# Side-chain changes in a nanobody designed against DEBR0S3_03488g1_1

The target, DEBR0S3_03488g1_1 from Brettanomyces: MLFLAPIHVIIYGFDLGSSSFHSFVASIAALKTLKRRDFGNFQHKVFPYQFLTQTIAPGLLALTAPYTLTPVGVSLLATSSIGGLLNLLWARPKCDEIKRKRNFIIDNVYGGDDDKGMESDDCKPLNKEFMKYHRWSLFFNMASIVSITAYSWVLSNGFLSLRK

The starting nanobody, numbered sequentially along the chain: EVQLAESGGGLVEPGGSLRLSCAASGRIFFVNKMGWGRQAPGKQRELVATISHDGDINYVDSVKGRFTISRDNAKNTVYLQMNSLKPEDTAVYYCNAEYASLFYPFEYSWGQGTQVTVSS

All structures and outcomes here are computed predictions, not measurements.

## 1. A100L and L102F

With A100L and L102F together in CDR3, predicted affinity is much lower than for the starting nanobody, which remains the working design. Binder A100 rests against target L31, while binder L102 only grazes target L138. Both replacements are larger and may crowd the interface, but the variant has no reliable pose, and this step cannot separate them.

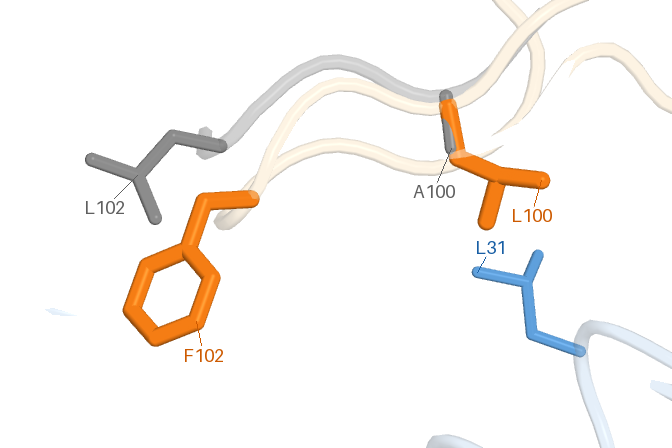
A100L and L102F laid onto the earlier design's pose near target L31, with old side chains gray, new ones orange and target residues blue. Here and below, any dashes link polar atoms that lie close in one sampled model; a bond that most other predictions lack is treated as absent in the text.

## 2. H53N

The CDR2 change H53N leaves predicted affinity about the same and is not kept. Histidine makes no consistent contact here, whereas asparagine hydrogen-bonds to the backbone of target K32. Binder E98 also comes close to target D115, and repulsion between the two acids may offset the new bond.

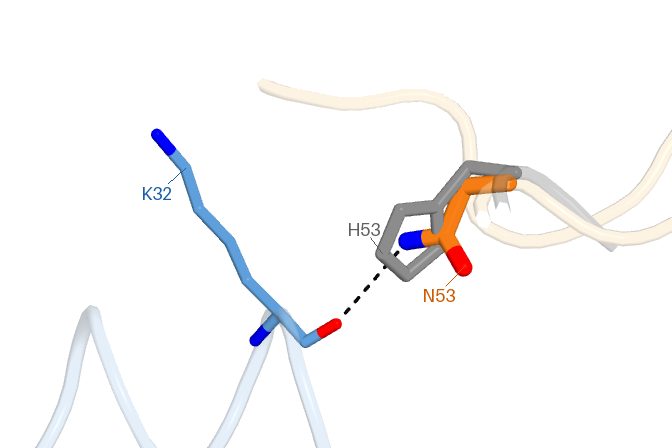
H53N beside target K32.

## 3. F30M

F30M, in CDR1, is predicted to bind worse. The original phenylalanine lies against target K32, a lysine whose long hydrocarbon stem can pair well with a flat ring. Methionine is also hydrophobic, but it is flexible and lacks that face, which may be why the model finds no dependable placement for this variant.

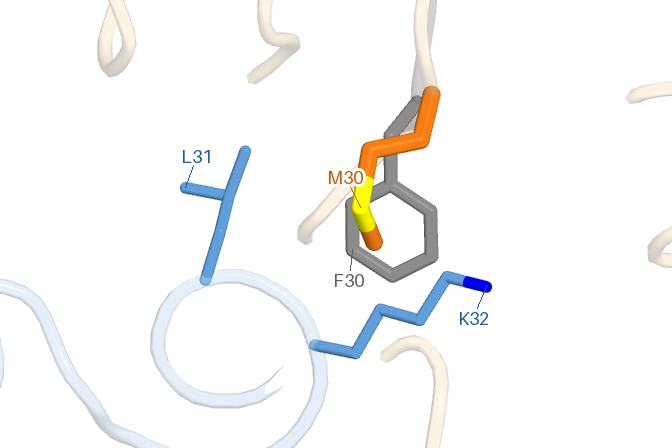
F30M with target L31 and K32.

## 4. Y104G

When Y104G is made in CDR3, the modelled interface deteriorates. The tyrosine sits against target M131 and hydrogen-bonds to target R135. Glycine has no side chain to do either and also loosens the backbone. Either effect could contribute, as the variant's pose is too uncertain to inspect.

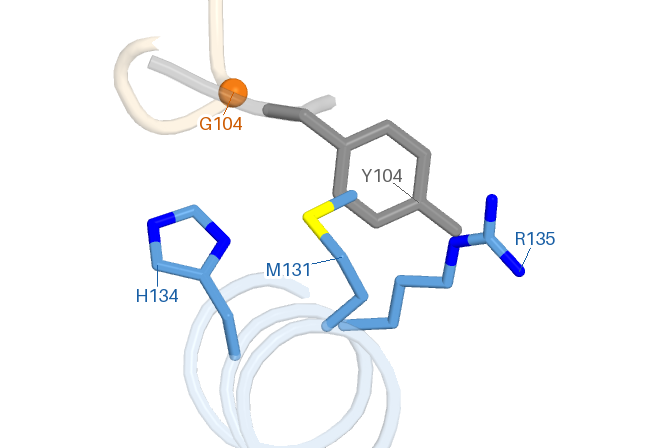
Y104G with target M131, H134 and R135.

## 5. P105G

The neighbouring change P105G comes out behind in the prediction. Binder P105 nestles against the rings of target F39 and H134 while restricting the shape of CDR3. Glycine gives up both the nonpolar surface and the stiffness, a plausible reason why no clear binding arrangement emerges.

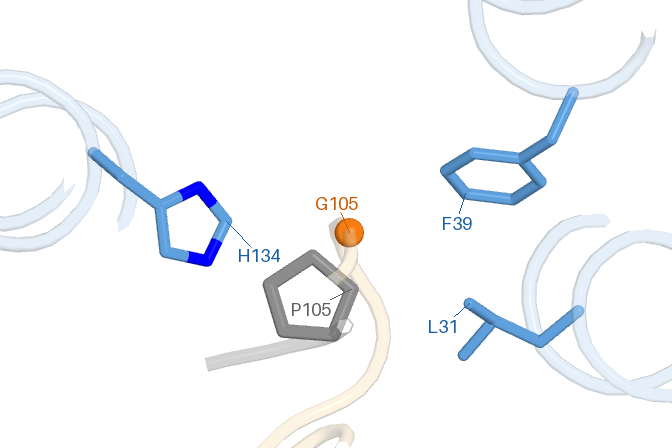
P105G with target L31, F39 and H134.

## 6. D54N and P105G

Pairing D54N in CDR2 with P105G is computed to be unfavorable. Binder D54 has no lasting contact with the target, and the proline's packing against target F39 and H134 is again removed, leaving the pose unresolved. P105G alone gives a similar setback, so neutralizing the aspartate offers no evident rescue.

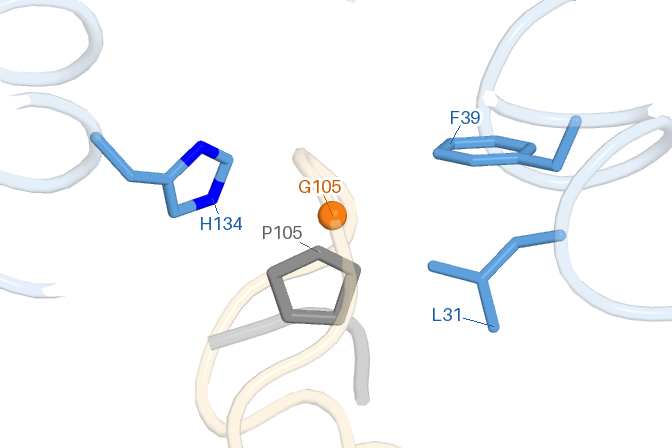
P105G, from the paired change, with target L31, F39 and H134.

## 7. F106W

With F106W in CDR3, predicted affinity is lower. Binder F106 fits against three target residues, L31, R36 and F39, where its ring can meet both hydrophobic side chains and the arginine's stem. Tryptophan remains aromatic but yields no trustworthy pose, suggesting that this site is sensitive to shape as well as chemistry.

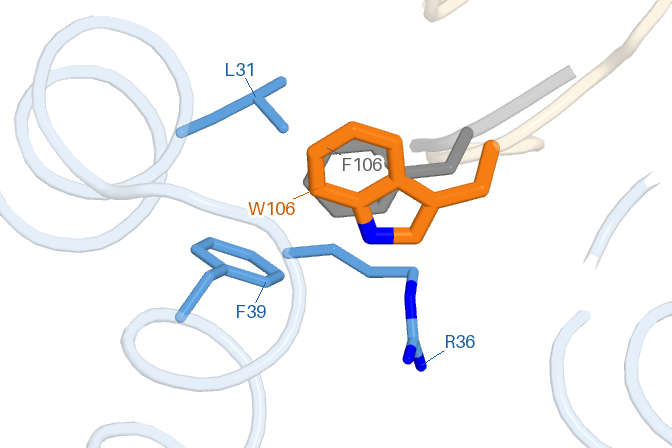
F106W among target L31, R36 and F39.

## 8. F29S and G55D

F29S in CDR1 and G55D in CDR2 together fall far behind in the prediction. Binder F29 covers target I28 and L31, a hydrophobic patch that a small, polar serine is ill suited to bury. Binder G55 makes no regular contact, though aspartate could disturb its loop. The variant cannot be placed reliably, and neither change can be singled out.

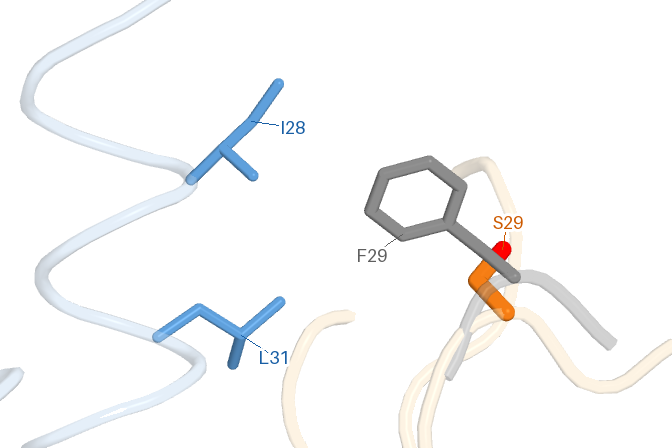
F29S beside target I28 and L31.

## 9. A100L

Made alone, A100L is predicted to bind much worse. The alanine's methyl group touches target L31, and with leucine in its place the model no longer settles on a pose. The space probably accommodates only a small side chain. This change is enough to account for step 1, leaving the effect of L102F unknown.

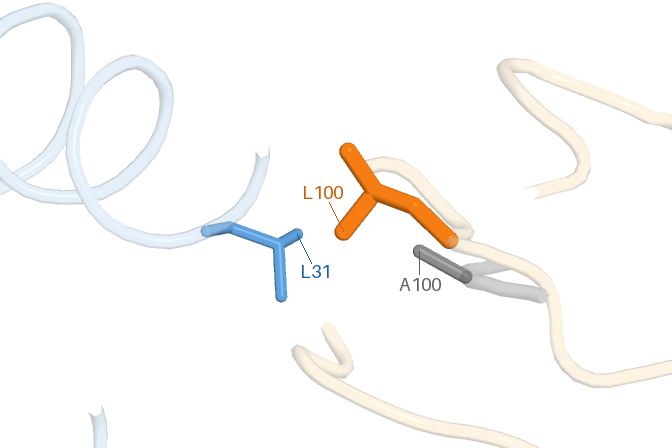
A100L next to target L31.

## 10. F106E

The modelled interface deteriorates sharply with F106E. Glutamate might seem a good partner for target R36, but the ring it replaces also contacts target L31 and F39. Putting a charge against those nonpolar residues is likely to be costly, and no credible pose remains. Like tryptophan, glutamate fails to reproduce the phenylalanine's fit.

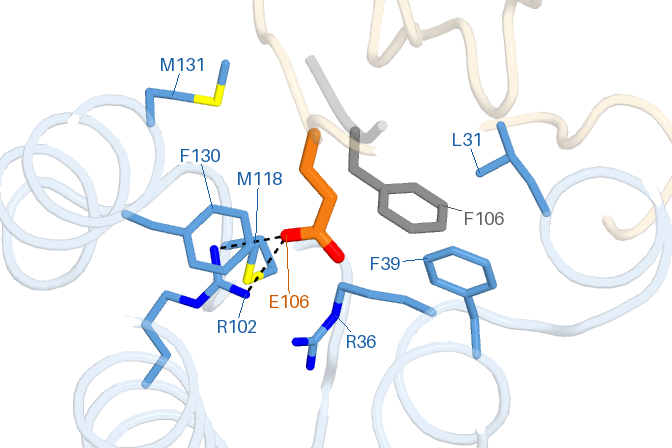
F106E with target L31, R36, F39, R102, M118, F130 and M131.

## 11. Y104T and S109R

The CDR3 pair Y104T and S109R comes out ahead in the prediction, and both changes enter the working design. Threonine gives up the tyrosine's contacts with target M131 and R135 and lies against target F130 instead. At binder position 109, where serine had no stable partner, arginine forms a salt bridge and a backbone hydrogen bond with target E119. Binder Y108 gains contact with target D114, while binder W110 loses its hydrogen bond to target E119.

The credit cannot be divided between the changes. Read alongside step 4, the result suggests that tyrosine is replaceable in this setting, perhaps because threonine retains some packing and backbone restraint that glycine lacks.

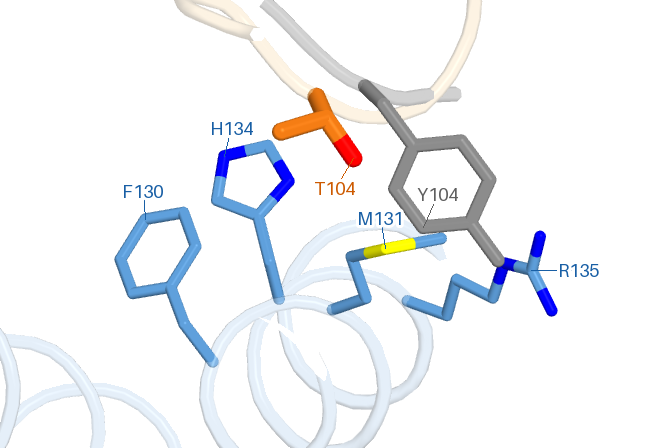
Y104T with target F130, M131, H134 and R135.

## 12. F30G and F103L

Combining F30G in CDR1 with F103L in CDR3 leaves predicted affinity far below that of the working design. Glycine removes the ring that meets target K32. Binder F103 now leans on target R135 and makes a backbone hydrogen bond with target H134; leucine could keep that bond in principle but offers no aromatic face. With the pose undetermined, the share of each change is unknown.

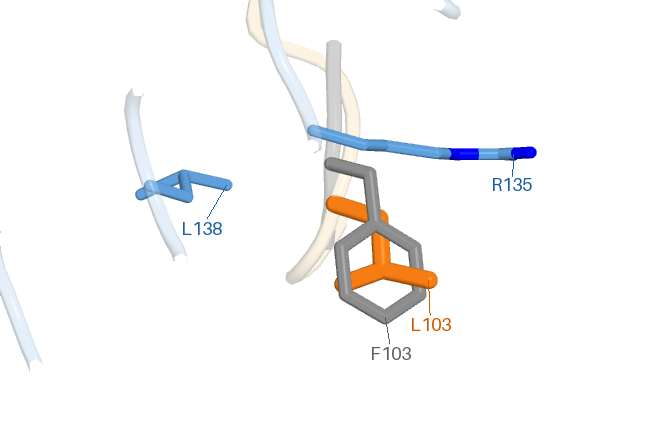
F103L near target R135 and L138.

## 13. F30Q

F30Q alone is computed to be unfavorable. Glutamine still lies against target K32, as phenylalanine does, so a lost contact does not explain the result. Since methionine also falls short, the likely preference is for a broad, rigid ring over a flexible chain, whether polar or nonpolar.

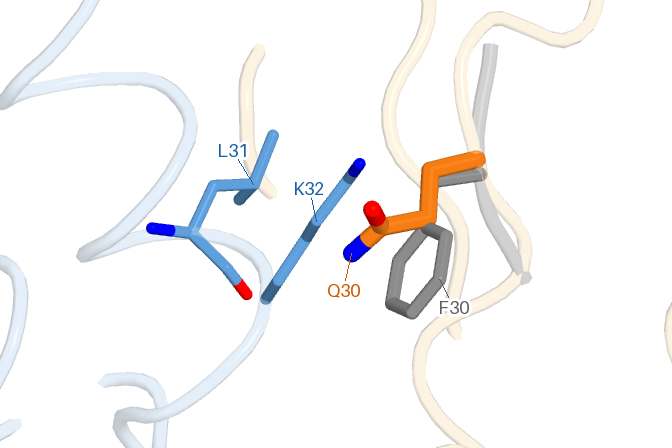
F30Q with target L31 and K32.

## 14. L102I and F106S

A variant carrying L102I and F106S in CDR3 is predicted to bind far worse. Binder L102 has only a glancing contact with target L138, whereas binder F106 now touches target L31, K35, R36 and F39. Serine would leave much of that space empty, and no convincing pose is found. Earlier results at position 106 make F106S the likelier cause, although this step does not isolate it.

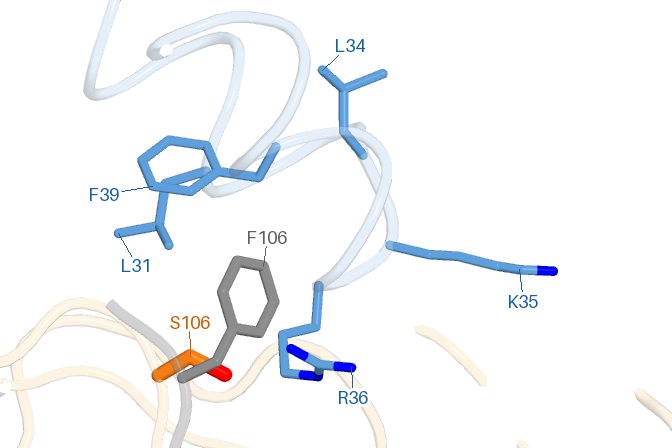
F106S with target L31, L34, K35, R36 and F39.

## 15. E107M

With E107M in CDR3, the modelled interface improves, and the change joins the working design. The glutamate has no persistent partner, but methionine reaches target M131, which binder Y104 once covered. Binder N32 also gains a hydrogen bond to the backbone of target L31. Exchanging an unpaired charge for a nonpolar contact plausibly explains the gain.

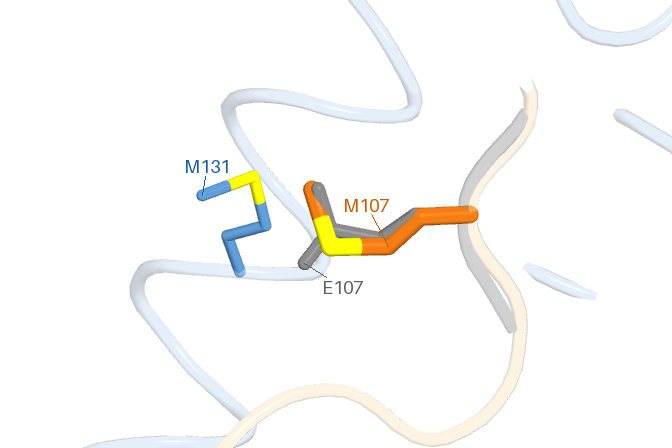
E107M beside target M131.

## 16. N32H

Predicted affinity is higher with N32H in CDR1, and the change is kept. The asparagine's hydrogen bond to the backbone of target L31 gives way to histidine packing against that same leucine, while binder F29 loses touch with target I28. A ring may cover the leucine more effectively, but this exchange of contacts does not fully explain the outcome.

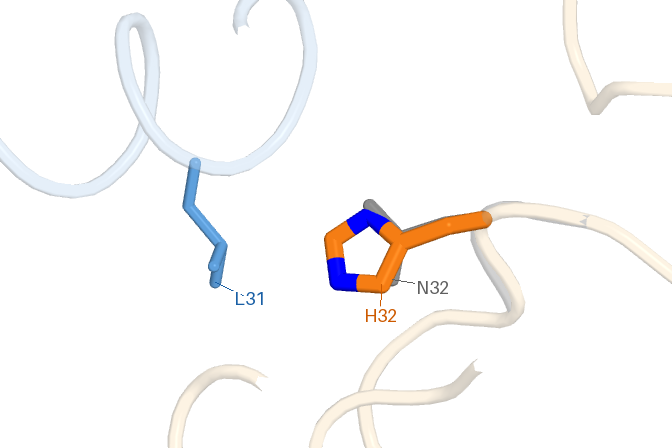
N32H beside target L31.

## The resulting design

The best design carries N32H, Y104T, E107M and S109R. It comes out far ahead of the starting nanobody in the prediction, and its interface is modelled with moderate confidence.

Its sequence: EVQLAESGGGLVEPGGSLRLSCAASGRIFFVHKMGWGRQAPGKQRELVATISHDGDINYVDSVKGRFTISRDNAKNTVYLQMNSLKPEDTAVYYCNAEYASLFTPFMYRWGQGTQVTVSS

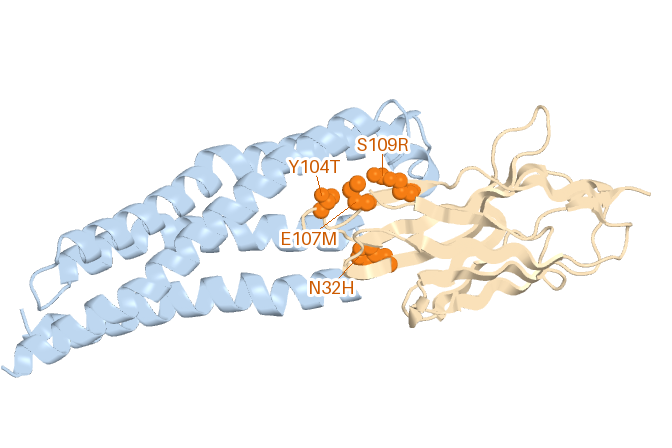
The whole final complex, with the target pale blue, the binder pale orange and side chains that differ from the start as orange spheres.

## What the target asks of a binder

The predictions favor close packing around target L31, which is shared by binder F29, H32, A100 and F106. Position 100 does better with alanine than leucine, and position 32 with histidine than asparagine. Position 106 favors phenylalanine, which also reaches target K35, R36 and F39; larger, charged and small polar replacements all appear in poorer designs.

Nearby, the predictions favor an aromatic ring at binder position 30 against target K32, and proline at 105 against target F39 and F130. Binder F103 meets target H134, R135 and L138, and binder T104 meets target F130. The residues at 29, 103 and 104 have support only from paired changes, so their individual worth is less certain.

The target's acidic patch takes polar partners: binder K33 forms a salt bridge with D115, binder N96 and W110 hydrogen-bond to that residue, and binder Y108 bonds to D114. Methionine is favored over glutamate at binder position 107, and arginine at 109 is favored together with T104. Their initial contacts with target M131 and E119 do not persist in the final model, so those explanations remain tentative.

The predictions argue against extra bulk at binder position 100, glycine at 104 or 105, and loss of phenylalanine at 30 or 106. Acidic side chains near the acidic patch also deserve caution, although the effect of binder E98, which remains close to target D114, is untested.